# Substitutions in a minibinder against the thioesterase YbgC

The target was YbgC, an acyl-CoA thioester hydrolase from Sphingomonadales. Its site comprised a helix, a neighbouring strand and the surrounding loops. The binder was a 64-residue miniprotein with a helix and three strands. All structures and effects on binding described here were inferred by computation, and none was measured.

Target sequence: METGRADQPADQPTGGRFVGAEHRLPIRVYFEDTDLSGIVYHANYLRFMERARSDMLRLAGVDQRTAHEAGEGAYAVASLAIRYRAPAKLDDALVVITRVTEVRAASVSIHQRVMRGALVLADADVVAALVSPSGRPRRQPRDWIDRFAALVENGVTRP

Starting binder sequence: MEEVFEKMLSYADEIVEAASSLKSFEIEFYTKNGRRVEIKVEVFYLDGSRSDYNKEIRITVTIR

Backbone model:
Amino acid sequence: METGRADQPADQPTGGRFVGAEHRLPIRVYFEDTDLSGIVYHANYLRFMERARSDMLRLAGVDQRTAHEAGEGAYAVASLAIRYRAPAKLDDALVVITRVTEVRAASVSIHQRVMRGALVLADADVVAALVSPSGRPRRQPRDWIDRFAALVENGVTRP
Amino acid sequence: MEEVFEKMLSYADEIVEAASSLKSFEIEFYTKNGRRVEIKVEVFYLDGSRSDYNKEIRITVTIR
């Protein structure tokens, strides 16, 4: 075995990307996501959506880990309404589309869709609140509010 | 904070998995630092027919 060390391949985790104000996270359905009939468990749509929200925050520069480790707060779901419209199946290629719809002092409202092509399989409205370690609501950092507000305005900044 | 989300998922799973007839339920637990958490789960059928793919689930979390 004599080949030199190859340059690092693209081993970075597959993440989402923004298209305008919408965050898009690709998801492949695997066996672990499905019941014996090959249909995705209803609860796993919630897991796909949570993963998408986490990735959106990371890409938007909201450093949840640093804030949490400093005792400054963590997001918790305050409410969630999810509508199930069509099944996802083993091997489906899905996209979770996530958009910030409103920003308040201690919370952010988010709309999400799980798509297979143009078909909406499920959609949801989520309110996430920033809470202290004791569970009390906590005002979001100003720079986080500004980042979310820019997304609400469809990512448009003034010239 | 993961503990609240994981509790929510585990009970929502049970409802979706176990009971085509259940309409709603509430659960209560305490966080490690003693805060009471109430999770309300409500199931609605969008057109009166009871189908797994014609329903809305609303989950509301209250921390006291």

Each step made substitutions in the parent sequence, the best binder up to that point.

## Step 1: E56->L

E56->L, in the binder's third strand, was expected to reduce affinity and was dropped. Neither version could be placed reliably on the target, so no contact explained the cost of exchanging this charge for a hydrophobic group.

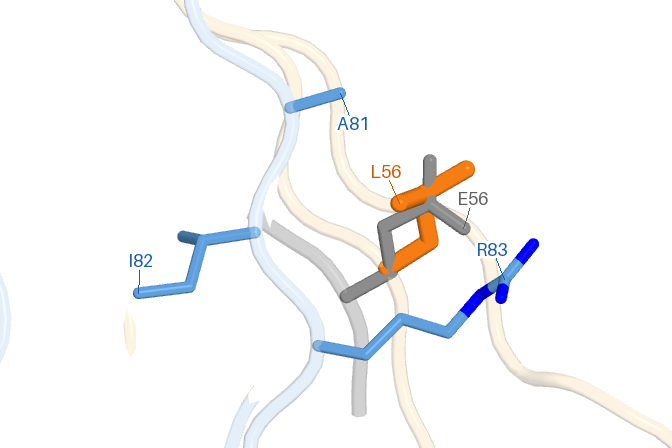
E56->L near target A81, I82 and R83, with the old side chain gray, the new one orange and target residues blue. Only one of the repeated predictions is pictured each time, with dashes for its possible hydrogen bonds; a bond that most other predictions lack is treated as absent in the text.

## Step 2: I57->L

With I57->L, also in the third strand, predicted affinity was higher, and the substitution was kept. A credible complex emerged, in which L57 formed a backbone hydrogen bond with target I82 and lay against I82 and Y84. Leucine branches farther from the backbone than isoleucine, which may have suited this hydrophobic patch.

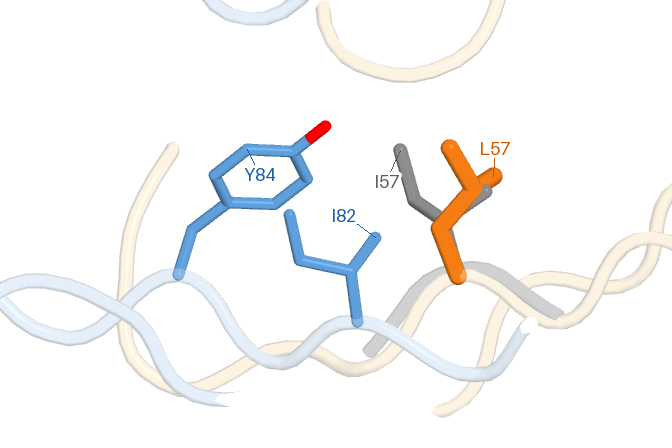
I57->L beside target I82 and Y84.

## Step 3: F5->Y

The helix substitution F5->Y lowered predicted affinity and was discarded. F5 had rested against target E50, whereas the variant had no dependable placement, leaving the effect of the added hydroxyl unexplained.

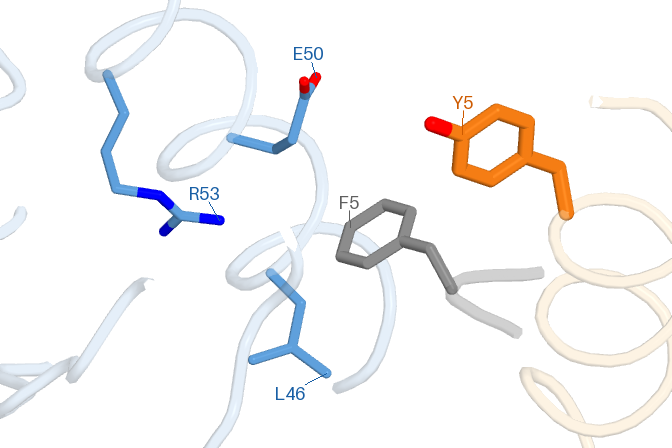
F5->Y, overlaid on the earlier complex, near target L46, E50 and R53.

## Step 4: A12->V, L46->F, Y53->F and T60->E

Together, A12->V, L46->F, Y53->F and T60->E were expected to enhance affinity, and all were carried forward. In the helix, the larger V12 kept alanine's contact with target A43 and also reached H42. In the loop, F46 met target R83 as leucine had, while F53 stayed against target R85, A86 and P87 but lost steady contact with Y84. Strand position 60 remained peripheral.

Binder R35 and I59 gained contacts with target S134 and L80, respectively, and binder R58 left target A81. Fuller nonpolar packing plausibly helped, although no single substitution could be credited.

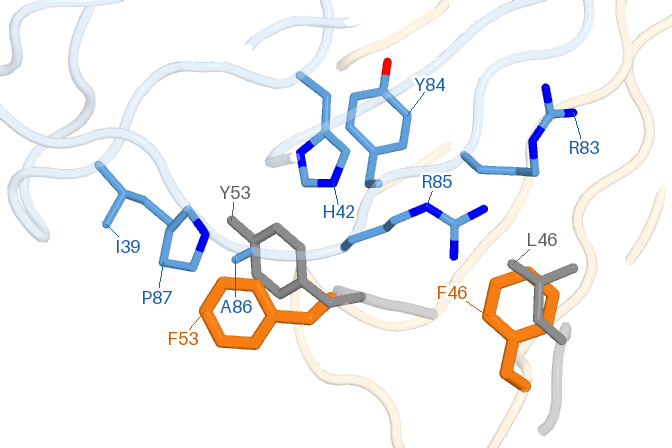
Y53->F and L46->F with target I39, H42 and R83 through P87.

## Step 5: A18->D

Predicted affinity rose with A18->D, which joined the parent sequence. Neither loop residue held a lasting target contact, so the effect was probably indirect. Binder M8 and I63 gained contacts with target V77 and G135, respectively, while binder D52 left target H42 and binder N54 lost its backbone bond to target Y84.

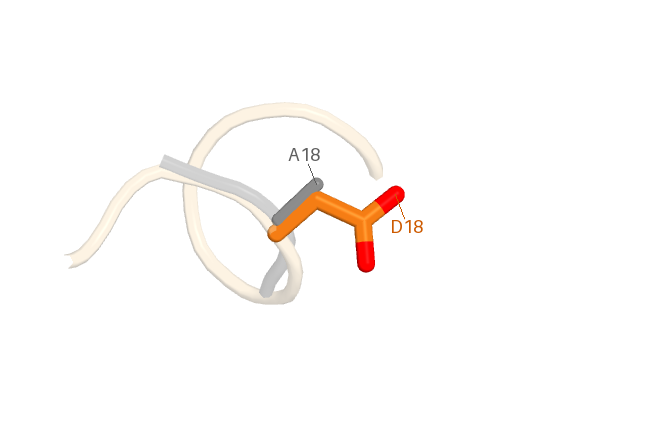
A18->D, with no target residue close enough to be drawn.

## Step 6: F5->Y, D52->P, K55->F and V61->I

The combination of F5->Y, D52->P, K55->F and V61->I gave higher predicted affinity and was retained. In the third strand, F55 preserved lysine's backbone bond to target Y84 and added packing against H42 and Y84, whose rings suit an aromatic partner. Loop residue P52 gained a backbone hydrogen bond to target H42, and binder N54 paired with target Y84 again. I61 kept the backbone bond to target A78 but lost valine's packing there.

Y5 stayed on target E50 and exchanged target L46 for V77, while binder M8, L9 and I63 lost contacts. Tyrosine had been unfavorable alone in step 3, so either its context now mattered or the other substitutions outweighed it.

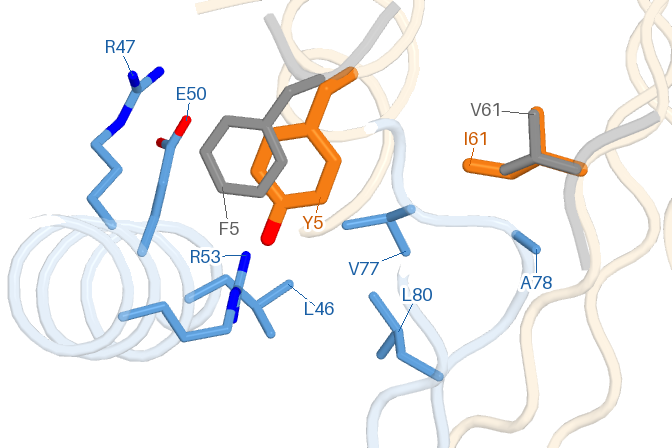
F5->Y and V61->I with target L46, R47, E50, R53, V77, A78 and L80.

## Step 7: F55->Y and R58->K

F55->Y with R58->K was expected to reduce affinity greatly, and neither was kept. Y55 retained phenylalanine's contacts and added a hydrogen bond to target H42, while both residues at strand position 58 only grazed target L80 and A81. The contacts did not explain the loss, though partly burying a hydroxyl can cost more than its hydrogen bond returns.

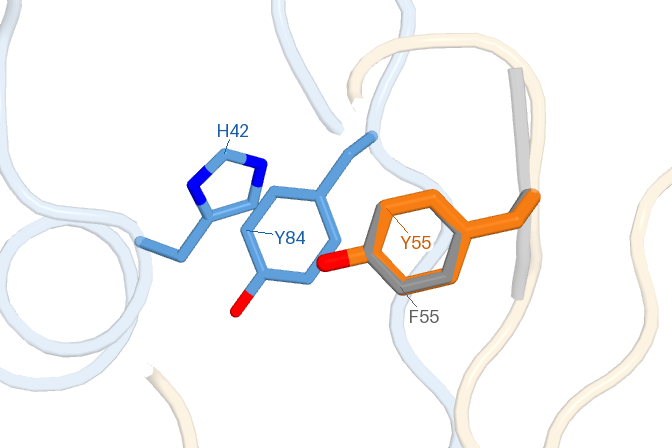
F55->Y beside target H42 and Y84.

## Step 8: E6->F, L9->A, V12->M and F46->P

After E6->F, L9->A, V12->M and F46->P, predicted affinity was much lower, and the parent sequence stood. In the helix, F6 gave up the salt bridge to target R47, and the short A9 lost leucine's packing against target L46 and R47. Loop residue P46 no longer met target R83. Although M12 additionally reached target Y84, binder D13 lost its hydrogen bonds to the backbone of target H42 and A43, suggesting a less securely seated helix.

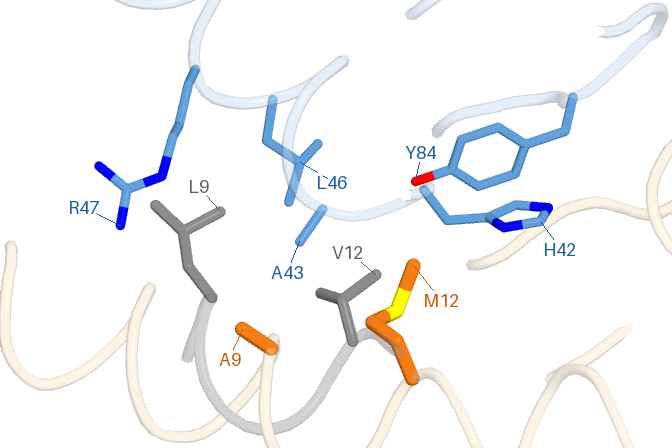
V12->M and L9->A with target H42, A43, L46, R47 and Y84.

## Step 9: D13->Q, E56->D, L57->F and R58->E

D13->Q, E56->D, L57->F and R58->E sharply lowered predicted affinity and were rejected. The variant had no well-defined binding mode. Previously, D13 had bonded to the backbone at the start of the target helix, a favorable place for a carboxylate, and E56 had formed a salt bridge with target R83. Neutralizing the first, shortening the second or enlarging L57 could each have contributed; R58 had been marginal to the interface.

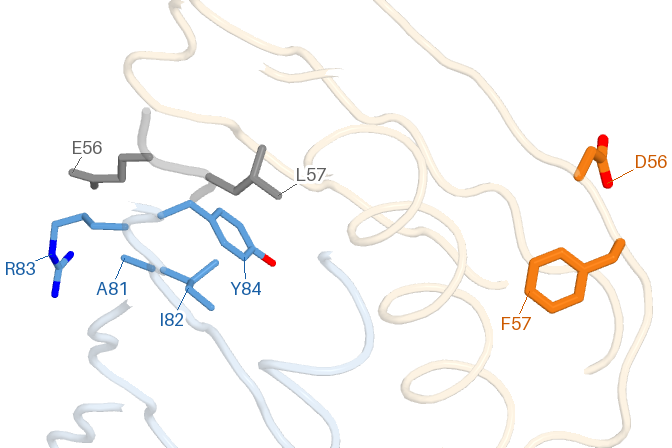
L57->F and E56->D, overlaid on the earlier complex, with target A81 through Y84.

## Step 10: M1->Q and P52->L

M1->Q and P52->L were expected to enhance affinity, and both entered the parent sequence. The terminal methionine had made no persistent contact, whereas Q1 settled against target A76 and V131. Glutamine can pack through its methylene groups while leaving its amide exposed to water, which may have suited this end of the site. L52 kept proline's backbone bond to target H42, and binder F53 lost contact with target Y45.

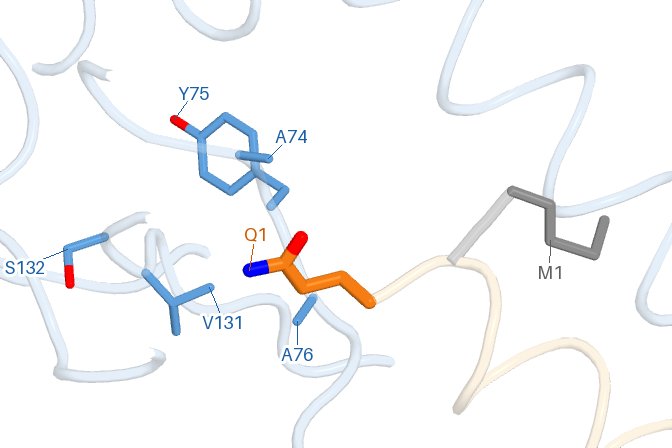
M1->Q, with the earlier binder overlaid on the variant's complex, near target A74, Y75, A76, V131 and S132.

## Step 11: V16->G and Y30->K

Predicted affinity fell steeply with V16->G and Y30->K, so both were dropped. V16 had leaned on target H42, which glycine scarcely reached, and first-strand position 30 had no regular target contact in either form. New contacts from binder V12, D13 and F53 did not compensate. Glycine may have loosened the helix, or lysine may have disturbed the binder's fold.

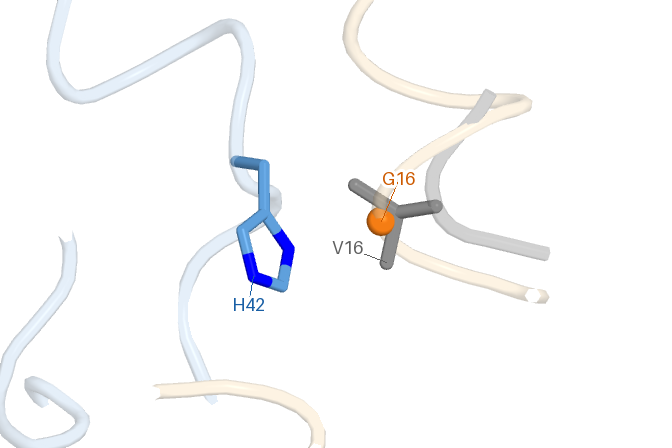
V16->G beside target H42.

## Step 12: Q1->R and F53->Y

The pair Q1->R and F53->Y was expected to reduce affinity substantially and was not adopted. R1 lost glutamine's contacts with target A76 and V131. Y53 touched the same target residues as phenylalanine, namely I39, H42 and Y84 through P87. The detached terminus or a poorly accommodated hydroxyl could have been responsible.

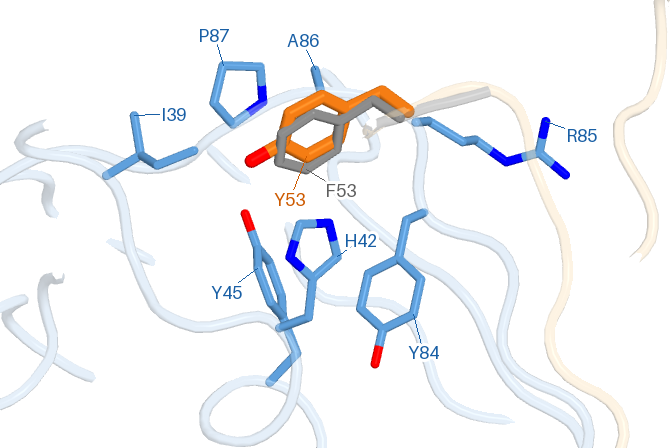
F53->Y among target I39, H42, Y45 and Y84 through P87.

## Step 13: D13->V and I59->W

With D13->V and I59->W, predicted affinity was lower, and the parent sequence was unchanged. Valine, lacking a polar side chain, lost aspartate's bonds to the backbone of target H42 and A43, along with its contact with Y41. W59 preserved isoleucine's strand pairing and packing with target L80. The lost polar bonds seemed the likelier cause, although other helix contacts also shifted.

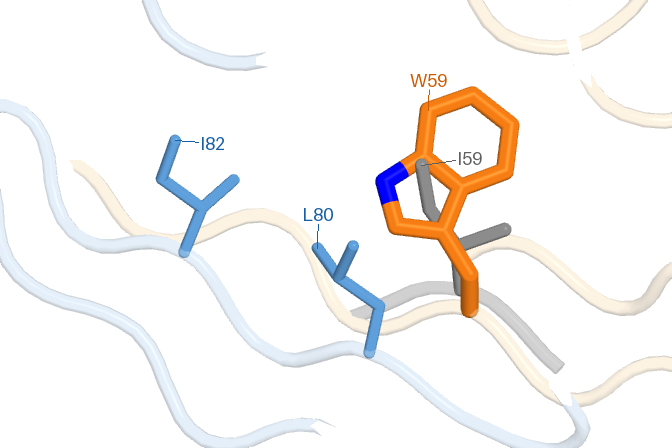
I59->W beside target L80 and I82.

## Step 14: Q1->M, L52->P, F53->E and F55->Y

Combining Q1->M, L52->P, F53->E and F55->Y gave far lower predicted affinity, and the set was discarded. The charged E53 only skimmed the target surface that phenylalanine had covered. M1 kept target A76 but lost V131, and binder P52 and N54 lacked the backbone bonds to target H42 and Y84, respectively. Y55 again added a hydrogen bond to target H42, apparently too little to offset the loosened loop.

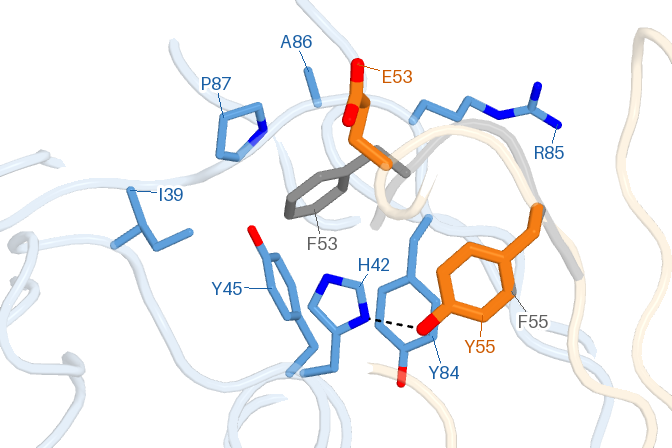
F53->E and F55->Y with target I39, H42, Y45 and Y84 through P87.

## Step 15: L52->P

On its own, L52->P was expected to reduce affinity greatly, so leucine stayed. The backbone bond to target H42 disappeared. Farther away, binder Q1 left target A76 and binder Y5 left target E50 and V77, though binder L9 and D13 gained contacts. Proline had supported the same backbone bond in step 6, so any penalty from its rigidity probably depended on the rest of the sequence.

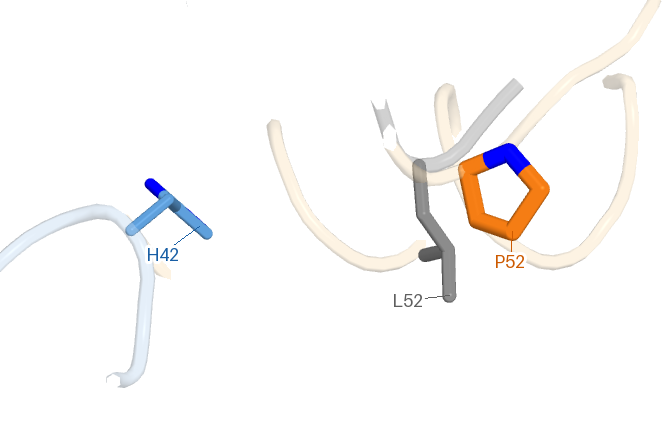
L52->P near target H42.

## Step 16: D13->E, E56->Y, L57->F and I61->V

Predicted affinity was much lower for D13->E, E56->Y, L57->F and I61->V, and none was retained. No reliable complex remained to inspect. Tyrosine could not replace the salt bridge to target R83, glutamate lengthened the side chain that had bonded to the target helix, and phenylalanine may have crowded target I82 and Y84. V61 had paired with target A78 in earlier designs, making it a less likely cause.

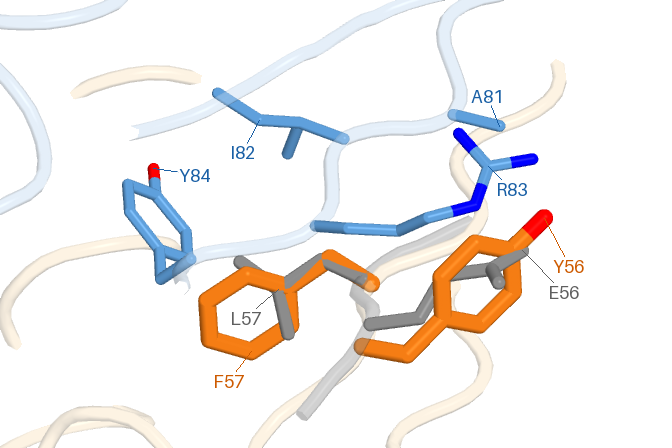
L57->F and E56->Y with target A81 through Y84.

## Step 17: F53->L, E56->D, L57->E and I59->L

F53->L, E56->D, L57->E and I59->L were expected to reduce affinity severely and were set aside. The binder's position became uncertain, so the cause could not be assigned. The substitutions had removed the ring facing the target loop, shortened the partner of target R83, put a charge opposite target I82 and Y84, and reshaped the side chain on target L80.

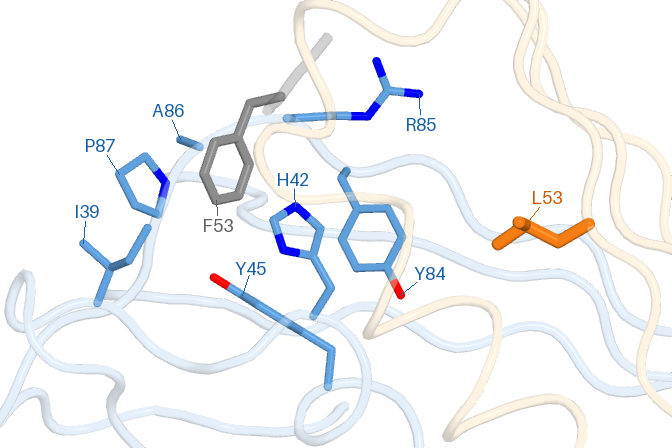
F53->L, overlaid on the earlier complex, with target I39, H42, Y45 and Y84 through P87.

## Step 18: Q1->M

Q1->M alone made predicted affinity far lower, and glutamine was kept. Q1 had contacted target A76 and V131, but the variant could not be placed with confidence at all. Those contacts hardly explained so large a change, since earlier designs had formed complexes with M1. Together with step 15, this suggested that binder Q1 and L52 depended on each other.

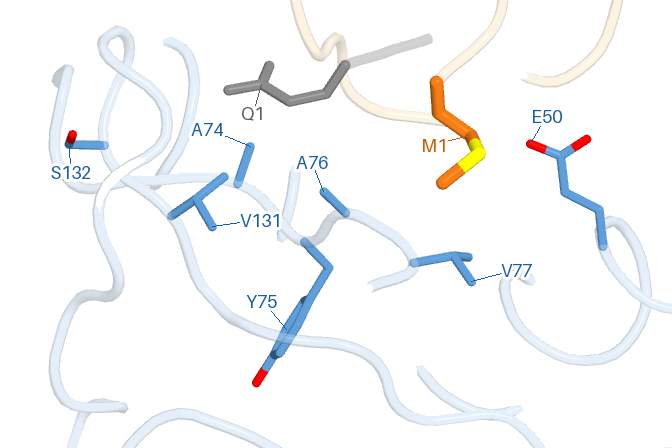
Q1->M near target E50, A74 through V77, V131 and S132.

## Step 19: E6->K, D13->S, L52->E and I61->M

E6->K, D13->S, L52->E and I61->M produced a large drop in predicted affinity and were rejected. The modelled complex was unreliable. Lysine might have relieved repulsion from target E50, but it replaced the salt bridge to target R47 with a like charge. The other substitutions altered residues that had hydrogen bonded to target H42, A43 or A78, and their effects could not be separated.

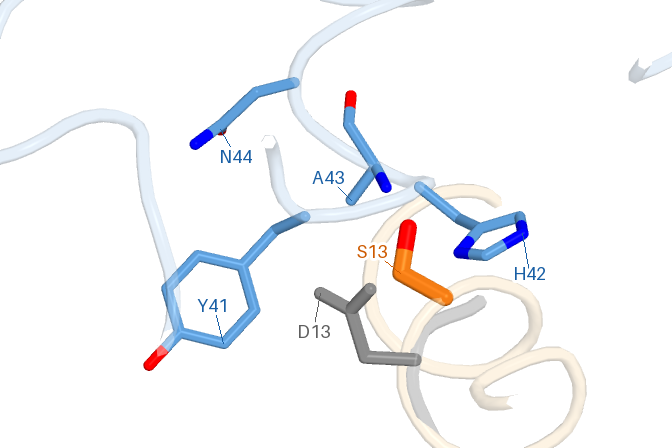
D13->S, overlaid on the earlier complex, with target Y41 through N44.

## The resulting binder and the target's preferences

The best design was the one reached in step 10. Its predicted affinity was far higher than that of the starting binder, and its interface was modelled with confidence.

Final binder sequence: QEEVYEKMLSYVDEIVEDASSLKSFEIEFYTKNGRRVEIKVEVFYFDGSRSLFNFELRIEITIR

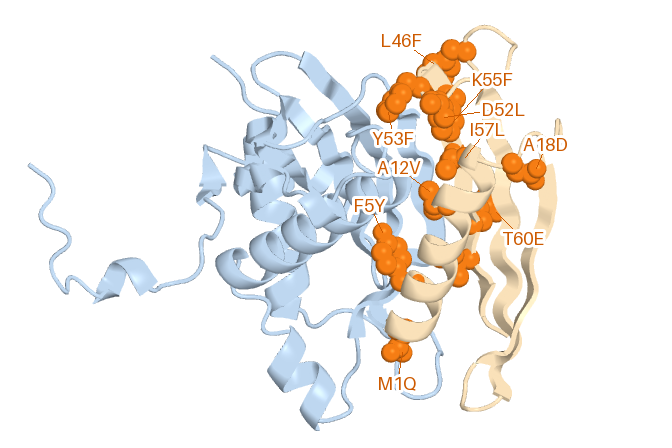
The whole final complex, with the target pale blue, the binder pale orange and side chains that differ from the start as orange spheres.

The predictions favored a binder strand paired with the target's, with backbone bonds from N54 and F55 to target Y84, L57 to target I82, I59 to target L80 and I61 to target A78. Along it they favored phenylalanine at 55, glutamate at 56 opposite target R83, leucine at 57, and aliphatic side chains at 59 and 61. In the preceding loop, L52 bonded through its backbone to target H42, and the nonpolar ring of F53 covered target I39, H42 and Y84 through P87.

On the binder helix, the favored pattern set Y5 against target E50 and V77, and hydrophobic M8, L9, V12 and V16 along the target helix. Acidic side chains anchored it, with E6 facing target R47 and D13 bonding to the backbone of target H42 and A43. Glutamine at position 1 extended the interface to target A76 and V131.

Single substitutions supported Q1, L52, L57 and the noncontacting D18, whereas the other preferences rested on contacts and grouped changes. The predictions disfavored variants that replaced the acidic anchors, shortened the helix's hydrophobic side chains, added hydroxyls at 53 or 55, or put a ring or a charge at 57.